Engineer: The target is a bacterial toxin of the RelE/ParE family, from a type II toxin-antitoxin system, and the binder is a nanobody.

Target sequence: MYKITFSKNADKVLRRMPRNLALKIAKKIKELANDPHGMRNVKRLTNHPGYRFRVGDWRIVYTVNDNEFFVHVINVKTRGEVYK

Starting nanobody: EVQLVESGGGLVQAGGFLRLSCELRGSISGYPAMAWFRQAPGKEREFVAGMWYDETYAEFVKGRFTISRDNAKSTVYLQMSSLKPEDTAIYFCARMNYLSDLSREEEYTYWGRGTQVTVSS

This is the structural model for those sequences.
């Protein structure tokens, strides 16, 4: 299992969302840690060394360090917040 | 500094119940994974229950113990029921710096001093 760290912003967003949604996203983040390269619905970011996956309307932006075996979650945000 | 302070231990008869509390003190950002471990005399410390957003239990405690947390109080609980003499141990609260396998004691950075639970027959 890869070790997972969170940015301050991602952590803040996860703590403030409704419990049932946070649980759903947390389960996906744990799947990511167990097999970062086996995730579905993943896109590689343009001009950034990271990836994103989706859970409903939410996007989770992250990087993978295979040398150190950790995943860093950069951002957790909704599509609606981006398109306003 | 980070401190974990356990409370709620004591002497109880078999079949009884206890609620252990673990207060997280200090400036820690995030939603850390927290766990309860126990150590009986002459035995190795073993995982009991852990929690991030979801719960994980050791096989031997399924159905009898429930882990929960109150983020407003920065406190994690272990509700213990149907207690048996073999549950007698010092119970420790622990916290990770990063999310990893909740059942592995070596992944935990911060530990409380423990609280004694004694179950008489």
């Amino acid at each position: 299992m890869y070790k997972i760290t969170f940015s301050k912003n991602a952590d803040k967003v996860l703590r403030r969302m409704p419990r049932n949604l946070a649980l759903k996203i947390a389960k996906k983040i744990k799947e990511l840690a167990n097999d970062p390269h086996g995730m579905r619905n993943v896109k590689r970011l343009t001009n950034h060394p990271g990836y994103r996956f989706r859970v409903g309307d939410w996007r989770i932006v992250y990087t993978v360090n295979d040398n150190e075996f950790f995943v860093h979650v950069i951002n957790v945000k909704t599509r609606g917040e981006v398109y306003k | 500094e980070v401190q974990l302070v356990e409370s709620g231990g004591g002497l109880v008869q078999a079949g009884g119940f206890l609620r252990l509390s673990c207060e997280l003190r200090g400036s820690i950002s995030g939603y850390p994974a927290m766990a309860w471990f126990r150590q009986a005399p002459g035995k190795e410390r073993e995982f009991v229950a852990g929690m991030w957003y979801d719960e994980t239990y050791a096989e031997f405690v399924k159905g009898r113990f429930t882990i929960s947390r109150d983020n407003a109080k920065s406190t994690v609980y272990l509700q213990m029921s149907s207690l048996k003499p073999e549950d007698t141990a010092i119970y420790f609260c622990a916290r990770m710096n990063y999310l990893s396998d909740l059942s592995r004691e070596e992944e935990y950075t911060y530990w409380g001093r423990g609280t004694q639970v004694t179950v008489s027959s």

How does this design sit on the toxin?

Analyst: All structures and binding effects here are computed, not measured in a laboratory. Numbering is sequential along each chain, with no antibody scheme.

In CDR1, the backbones of Gly30 and Tyr31 hydrogen-bond to the toxin's Asp11, and Tyr31 rests against its Arg15. In CDR2, Trp52 lies on the toxin's Phe6, Ala26, Ile29 and Lys30. Tyr53 covers the helical residues Leu14, Ala22, Leu23 and Ala26, with a backbone hydrogen bond to Arg19, while Asp54 touches Leu23 and forms a salt bridge with Lys30. CDR3 meets a strand of the toxin, where Tyr98 contacts and hydrogen-bonds to Lys3, and Leu99 lies against Ile4, pairing with it backbone to backbone.

Engineer: What does Leu102→Tyr do? That CDR3 leucine has no steady contact with the toxin.

Analyst: Predicted binding is improved, and this variant becomes the parent sequence, on which subsequent mutations are made. Tyr102 only grazes the toxin's Lys30. Elsewhere, Tyr53 gains contact with Arg15, Tyr98 trades its Lys3 hydrogen bond for packing against Thr5 and Phe70, and Asp54 leaves Leu23. The longer, polar side chain may suit a lysine neighbor, though such light contact does not fully explain the gain.

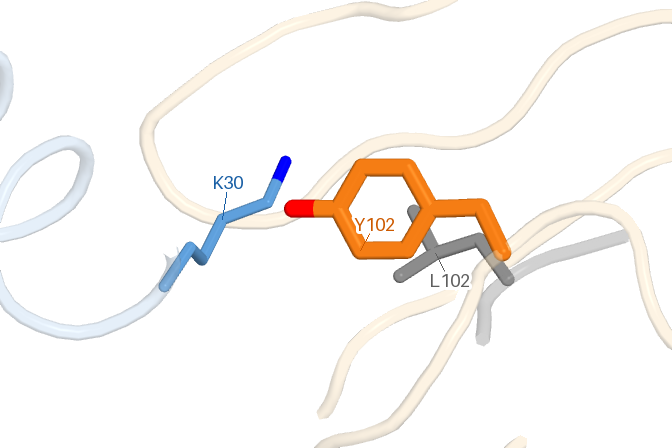
Leu102→Tyr beside the toxin's Lys30, with the old side chain gray, the new one orange and target residues blue. The close-ups each come from a single predicted structure, whose polar contacts are dashed; the text counts only contacts that most of the models share.

Engineer: And Leu99→Ile, at the residue that pairs with the toxin's Ile4?

Analyst: Predicted binding is greatly improved, so this is the new parent. Ile99 keeps the same backbone pairing and packing. Tyr102 now hydrogen-bonds to the toxin's Lys30, and Tyr98 regains its bond to Lys3 while leaving Thr5 and Phe70. Isoleucine branches at the beta carbon and favors an extended backbone, so it may steady the strand pairing and help position the rest of CDR3.

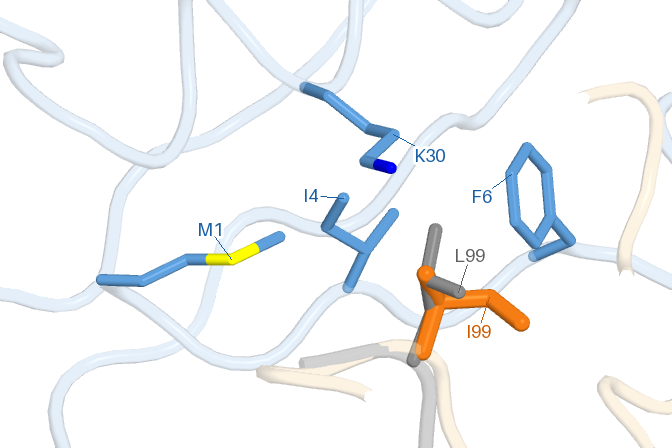
Leu99→Ile with the toxin's Met1, Ile4, Phe6 and Lys30.

Engineer: Its neighbor Ser100 only brushes the toxin's Met1 and Lys3. How does Ser100→Asp fare?

Analyst: It greatly reduces predicted binding, and the serine stays. Asp100 makes the same faint contacts, with no salt bridge to Lys3. The Tyr98 hydrogen bond to Lys3 disappears, as does the Tyr53 contact with Arg15. An unpaired charge next to the strand pairing may disturb the loop.

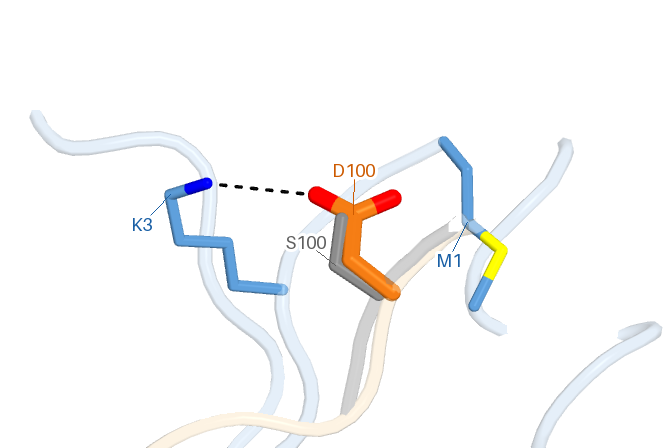
Ser100→Asp near the toxin's Met1 and Lys3.

Engineer: In the current parent, the nanobody's Gly30 just skims the toxin's Asp11 and Arg15. What about Gly30→Val?

Analyst: Predicted binding is essentially unchanged, and the parent keeps glycine. Val30 settles against Asp11, so there is room for a side chain, but a hydrocarbon beside a carboxylate probably earns little.

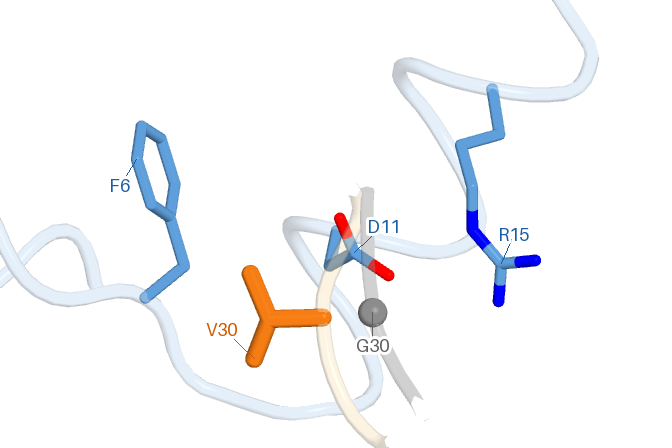
Gly30→Val with the toxin's Phe6, Asp11 and Arg15.

Engineer: Asp54 forms the salt bridge with the toxin's Lys30. What happens with Asp54→Ile?

Analyst: Predicted binding is sharply reduced, and the mutation is dropped. The variant has no reliable docked position, so its contacts cannot be read. Isoleucine cannot balance the lysine's positive charge, which suggests that this pairing helps anchor CDR2.

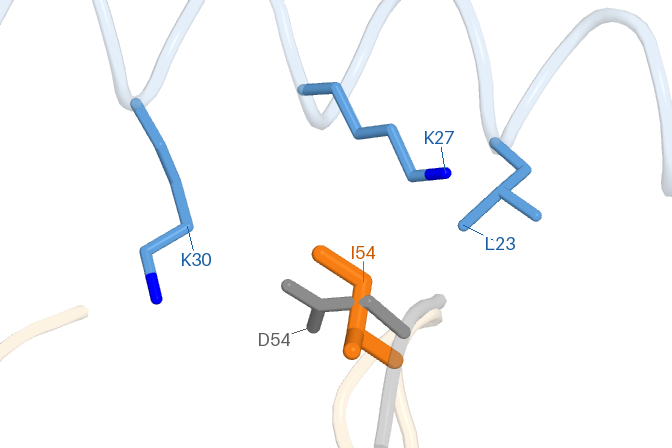
Asp54→Ile with the toxin's Leu23, Lys27 and Lys30.

Engineer: Tyr53 now spans the toxin's Leu14, Arg15, Arg19, Ala22 and Ala26, and hydrogen-bonds to the backbone of Arg15. What does Tyr53→Thr give?

Analyst: A large reduction in predicted binding, so tyrosine remains. Again the placement of the nanobody is uncertain. Threonine has a hydroxyl, but it is probably too short to reach the same backbone or to cover the nonpolar surface around the alanines.

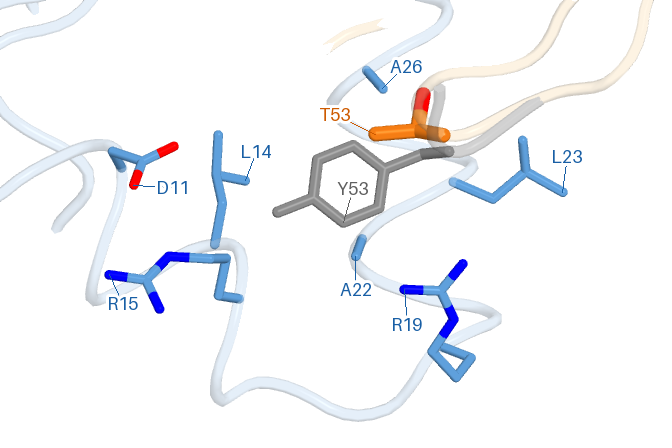
Tyr53→Thr laid onto the parent's pose, with target residues including Leu14, Arg15, Arg19, Ala22 and Ala26.

Engineer: Tyr31 leans on the toxin's Arg15 and bonds to Asp11 through its backbone. How about Tyr31→Asp?

Analyst: Predicted binding is reduced, and the parent stands. Asp31 still touches Arg15 and forms a salt bridge with Arg19, but the backbone bond to Asp11 is gone. Tyr53 also shifts from Arg15 to Leu23. The new charge pair apparently does not repay the loss of the ring and that bond, and the toxin's Asp11 may repel a nearby acid.

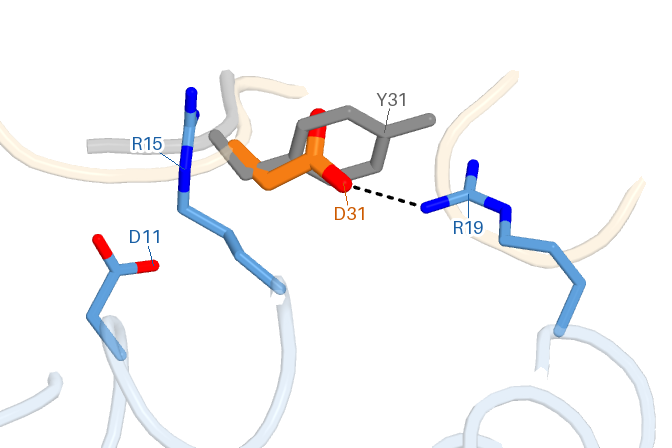
Tyr31→Asp with the toxin's Asp11, Arg15 and Arg19.

Engineer: Back on the helical patch that Tyr53 covers, what does Tyr53→Ile do?

Analyst: It reduces predicted binding, though less than threonine does, and is not kept. Ile53 lies against the toxin's Leu14, Ala22, Leu23 and Ala26, with a backbone hydrogen bond to Arg19, but no longer reaches Arg15. The nanobody's Glu55 gains a salt bridge with Arg19, while Tyr98 loses its Lys3 bond. Hydrophobic bulk seems enough to hold the pose, with tyrosine's length and hydroxyl adding something more.

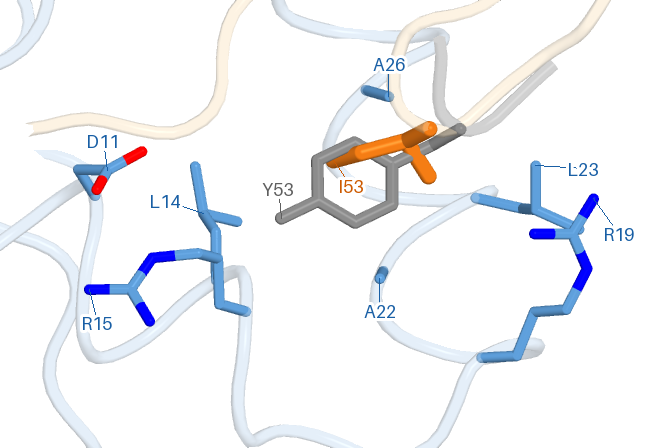
Tyr53→Ile with target residues including Leu14, Arg15, Arg19, Ala22, Leu23 and Ala26.

Engineer: What about Ser100→His/Tyr102→Trp? The serine lightly touches the toxin's Met1 and Lys3, and the tyrosine hydrogen-bonds to Lys30.

Analyst: With this pair, predicted binding is greatly reduced, and neither mutation is carried forward. No dependable pose emerges. Both side chains grow, which could crowd CDR3, but this variant alone cannot show which is responsible.

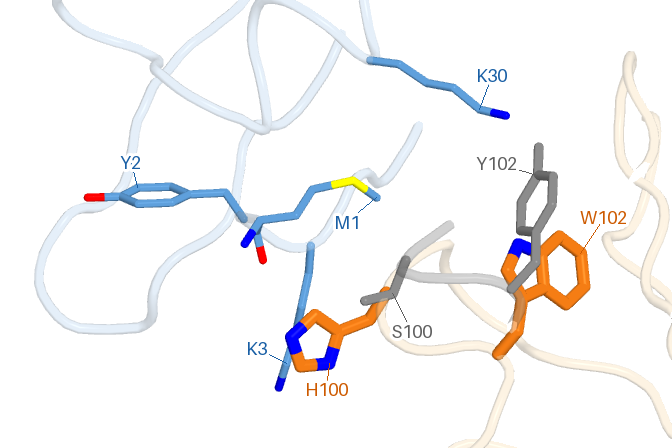
Ser100→His/Tyr102→Trp with the toxin's Met1, Tyr2, Lys3 and Lys30.

Engineer: And Tyr53→Arg, replacing the ring that lies between the toxin's Arg15 and Ala26?

Analyst: Predicted binding is heavily reduced, so the parent is retained. The nanobody again lacks a well-defined position. Arginine has the length, but it would bring a positive charge onto a nonpolar patch bordered by the toxin's own Arg15 and Arg19. Repulsion and poor packing are both plausible.

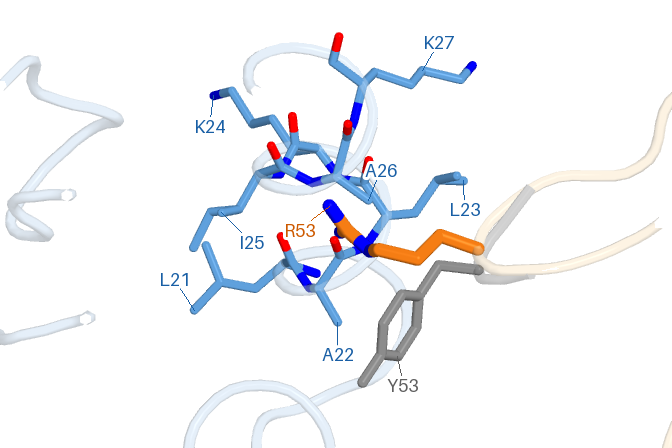
Tyr53→Arg laid onto the parent's pose, beside the toxin's stretch from Leu21 to Lys27.

Engineer: Take Gly30→Ser/Tyr102→Leu. The glycine is at the fringe of the toxin's Asp11 and Arg15, and the tyrosine bonds to Lys30.

Analyst: Together they reduce predicted binding and are set aside. Ser30 touches as lightly as glycine, and Leu102 only grazes Lys30, with no hydrogen bond. Asp54 gains packing against Lys30 and the nanobody's Glu107 forms a salt bridge with Lys3, while Tyr53 loses its packing on Arg15. A cost from leucine would fit the earlier gain with tyrosine, but serine's share is not separated.

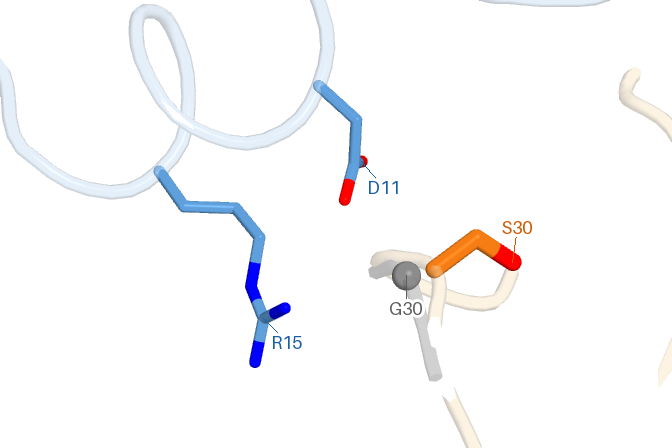
The Gly30→Ser mutation near the toxin's Asp11 and Arg15.

Engineer: What does Tyr102→Trp do by itself, in place of that hydrogen bond to Lys30?

Analyst: Predicted binding is again greatly reduced, and Tyr102 stays. The pose is too uncertain to yield contacts. Tryptophan is therefore enough to cause a loss like that of the variant containing His100, whose own effect remains unknown. The wider ring may not fit, and it has no hydroxyl to offer the lysine.

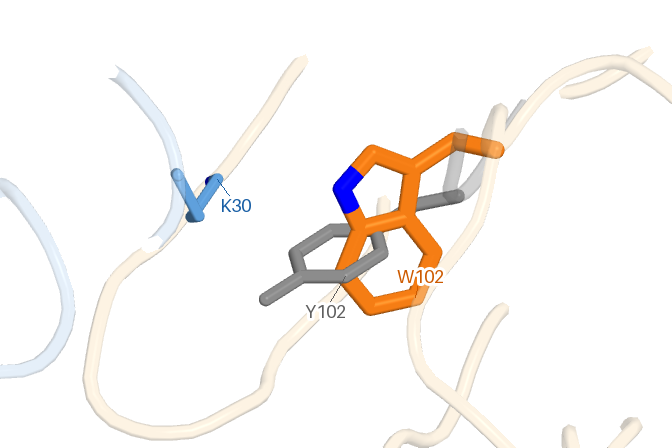
Tyr102→Trp beside the toxin's Lys30.

Engineer: And Tyr102→Phe, which keeps the ring but removes the hydroxyl facing Lys30?

Analyst: That reduces predicted binding, less severely than tryptophan, and is not adopted. Phe102 makes only glancing contact with the toxin's Lys30. Asp54 packs against that lysine, and Tyr98 exchanges its Lys3 bond for contact with Thr5 and Phe70. Since only the hydroxyl differs, its hydrogen bond is the likeliest source of tyrosine's advantage.

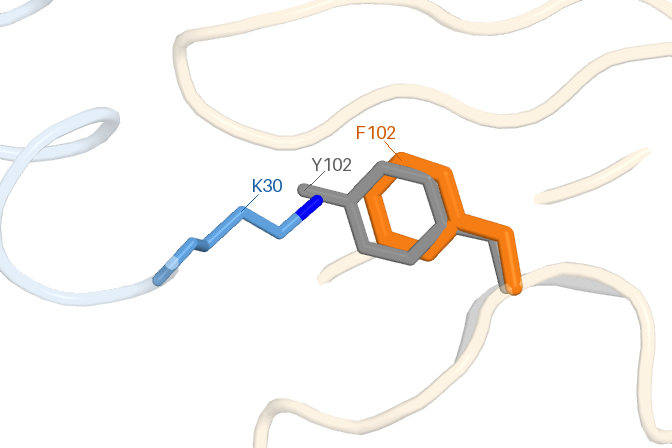
Tyr102→Phe beside the toxin's Lys30.

Engineer: How does Gly30→His fare, where glycine hardly meets Asp11 and Arg15?

Analyst: It leaves predicted binding about the same, and the parent does not change. His30 rests against the toxin's Asp11, while Tyr53 loses its packing on Arg15. As with valine, the position seems to accept a side chain without profiting from the added contact.

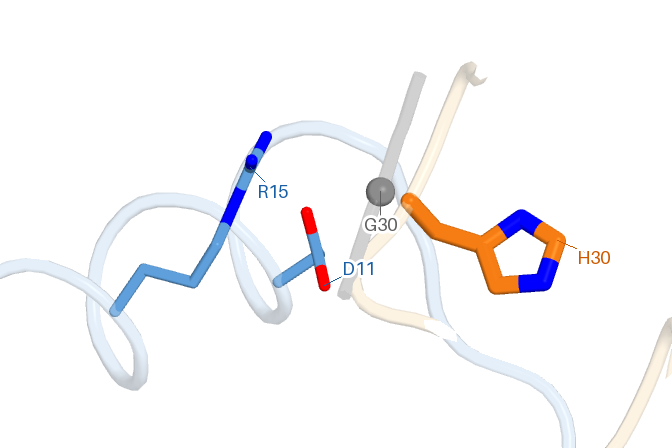
Gly30→His with the toxin's Asp11 and Arg15.

Engineer: What about Gly30→Pro/Tyr98→Thr? That changes the same glycine, along with the tyrosine that lies against the toxin's Lys3 and hydrogen-bonds to it.

Analyst: Predicted binding is improved, and both mutations enter the parent sequence. Pro30 just brushes Asp11, and Thr98 keeps the packing against Lys3 without the hydrogen bond. Glu107 forms a salt bridge with Lys3, and Asp54 adds packing against Lys30. Proline may stiffen CDR1, and the smaller, beta-branched threonine may suit the strand, but neither can be credited alone. The two added contacts also appear in Gly30→Ser/Tyr102→Leu, so they do not explain the gain by themselves.

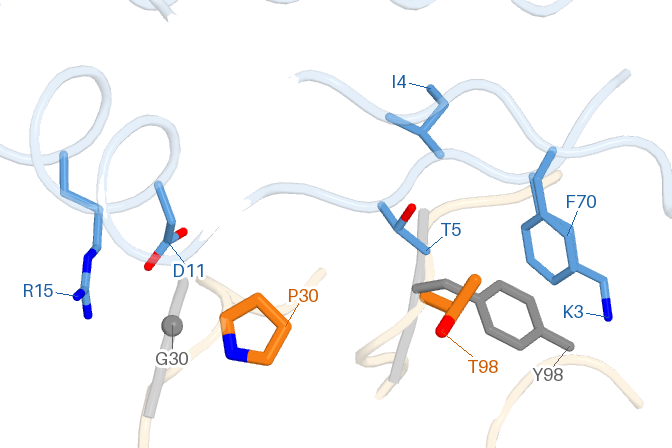
Gly30→Pro/Tyr98→Thr with the toxin's Lys3, Ile4, Thr5, Asp11, Arg15 and Phe70.

Engineer: And Tyr31→Phe/Ile99→Val? Tyr31 contacts the toxin's Asp11 and Arg15, and Ile99 pairs with Ile4.

Analyst: The result is greatly reduced predicted binding, and the parent is kept. Phe31 and Val99 retain their predecessors' backbone bonds and packing, and the only contact lost is that of Thr98 with Lys3. This hardly accounts for so large a change. The missing hydroxyl, the shorter side chain at 99, or both could matter.

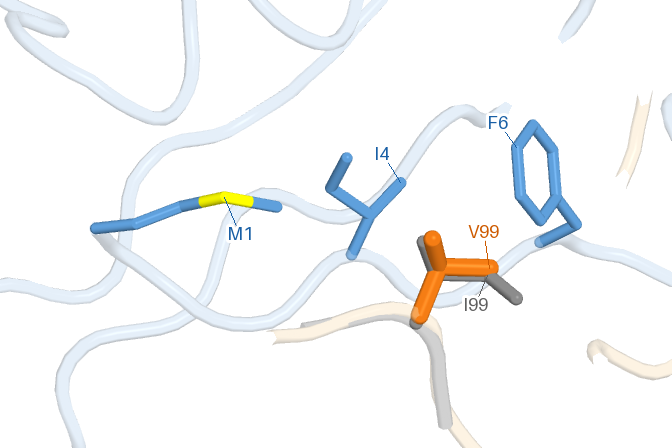
The Ile99→Val mutation with the toxin's Met1, Ile4 and Phe6.

Engineer: Which design is best overall?

Analyst: The one carrying Gly30→Pro/Tyr98→Thr/Leu99→Ile/Leu102→Tyr. Its predicted binding is greatly improved over the start, and its modelled interface is moderately confident.

Final nanobody: EVQLVESGGGLVQAGGFLRLSCELRGSISPYPAMAWFRQAPGKEREFVAGMWYDETYAEFVKGRFTISRDNAKSTVYLQMSSLKPEDTAIYFCARMNTISDYSREEEYTYWGRGTQVTVSS

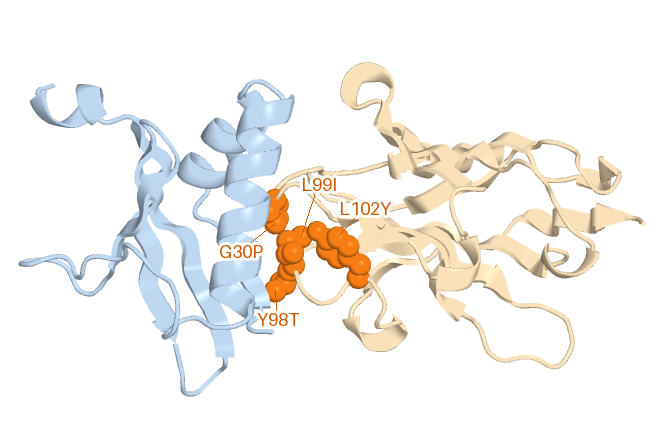
The whole final complex, with the toxin pale blue, the nanobody pale orange and side chains that differ from the start as orange spheres.

Engineer: So what does this toxin want from a binder?

Analyst: The predictions favor a binder that pairs with the strand at the toxin's Ile4 and covers the neighboring helices. At nanobody position 99, isoleucine does much better than leucine. Position 53 favors tyrosine, whose ring covers the toxin's Leu14, Ala22 and Ala26 while it bonds to the Arg15 backbone. The toxin's Lys30 is best met by the negative charge of Asp54 and the hydroxyl of Tyr102. Trp52 lies on Phe6, Ala26 and Lys30, though no variant tests it. In CDR1, Tyr31 holds Asp11 and Arg15, and the Ile28 backbone also bonds to Arg15. Position 30 is tolerant, and proline there is favored together with Thr98, which shares the toxin's Lys3 with Glu107.

The predictions argue against a short or positively charged residue at 53, a hydrophobic replacement for Asp54, and tryptophan or the loss of the hydroxyl at 102. They also disfavor aspartate at 31 or 100, despite the basic residues nearby, and the combination of Phe31 with Val99.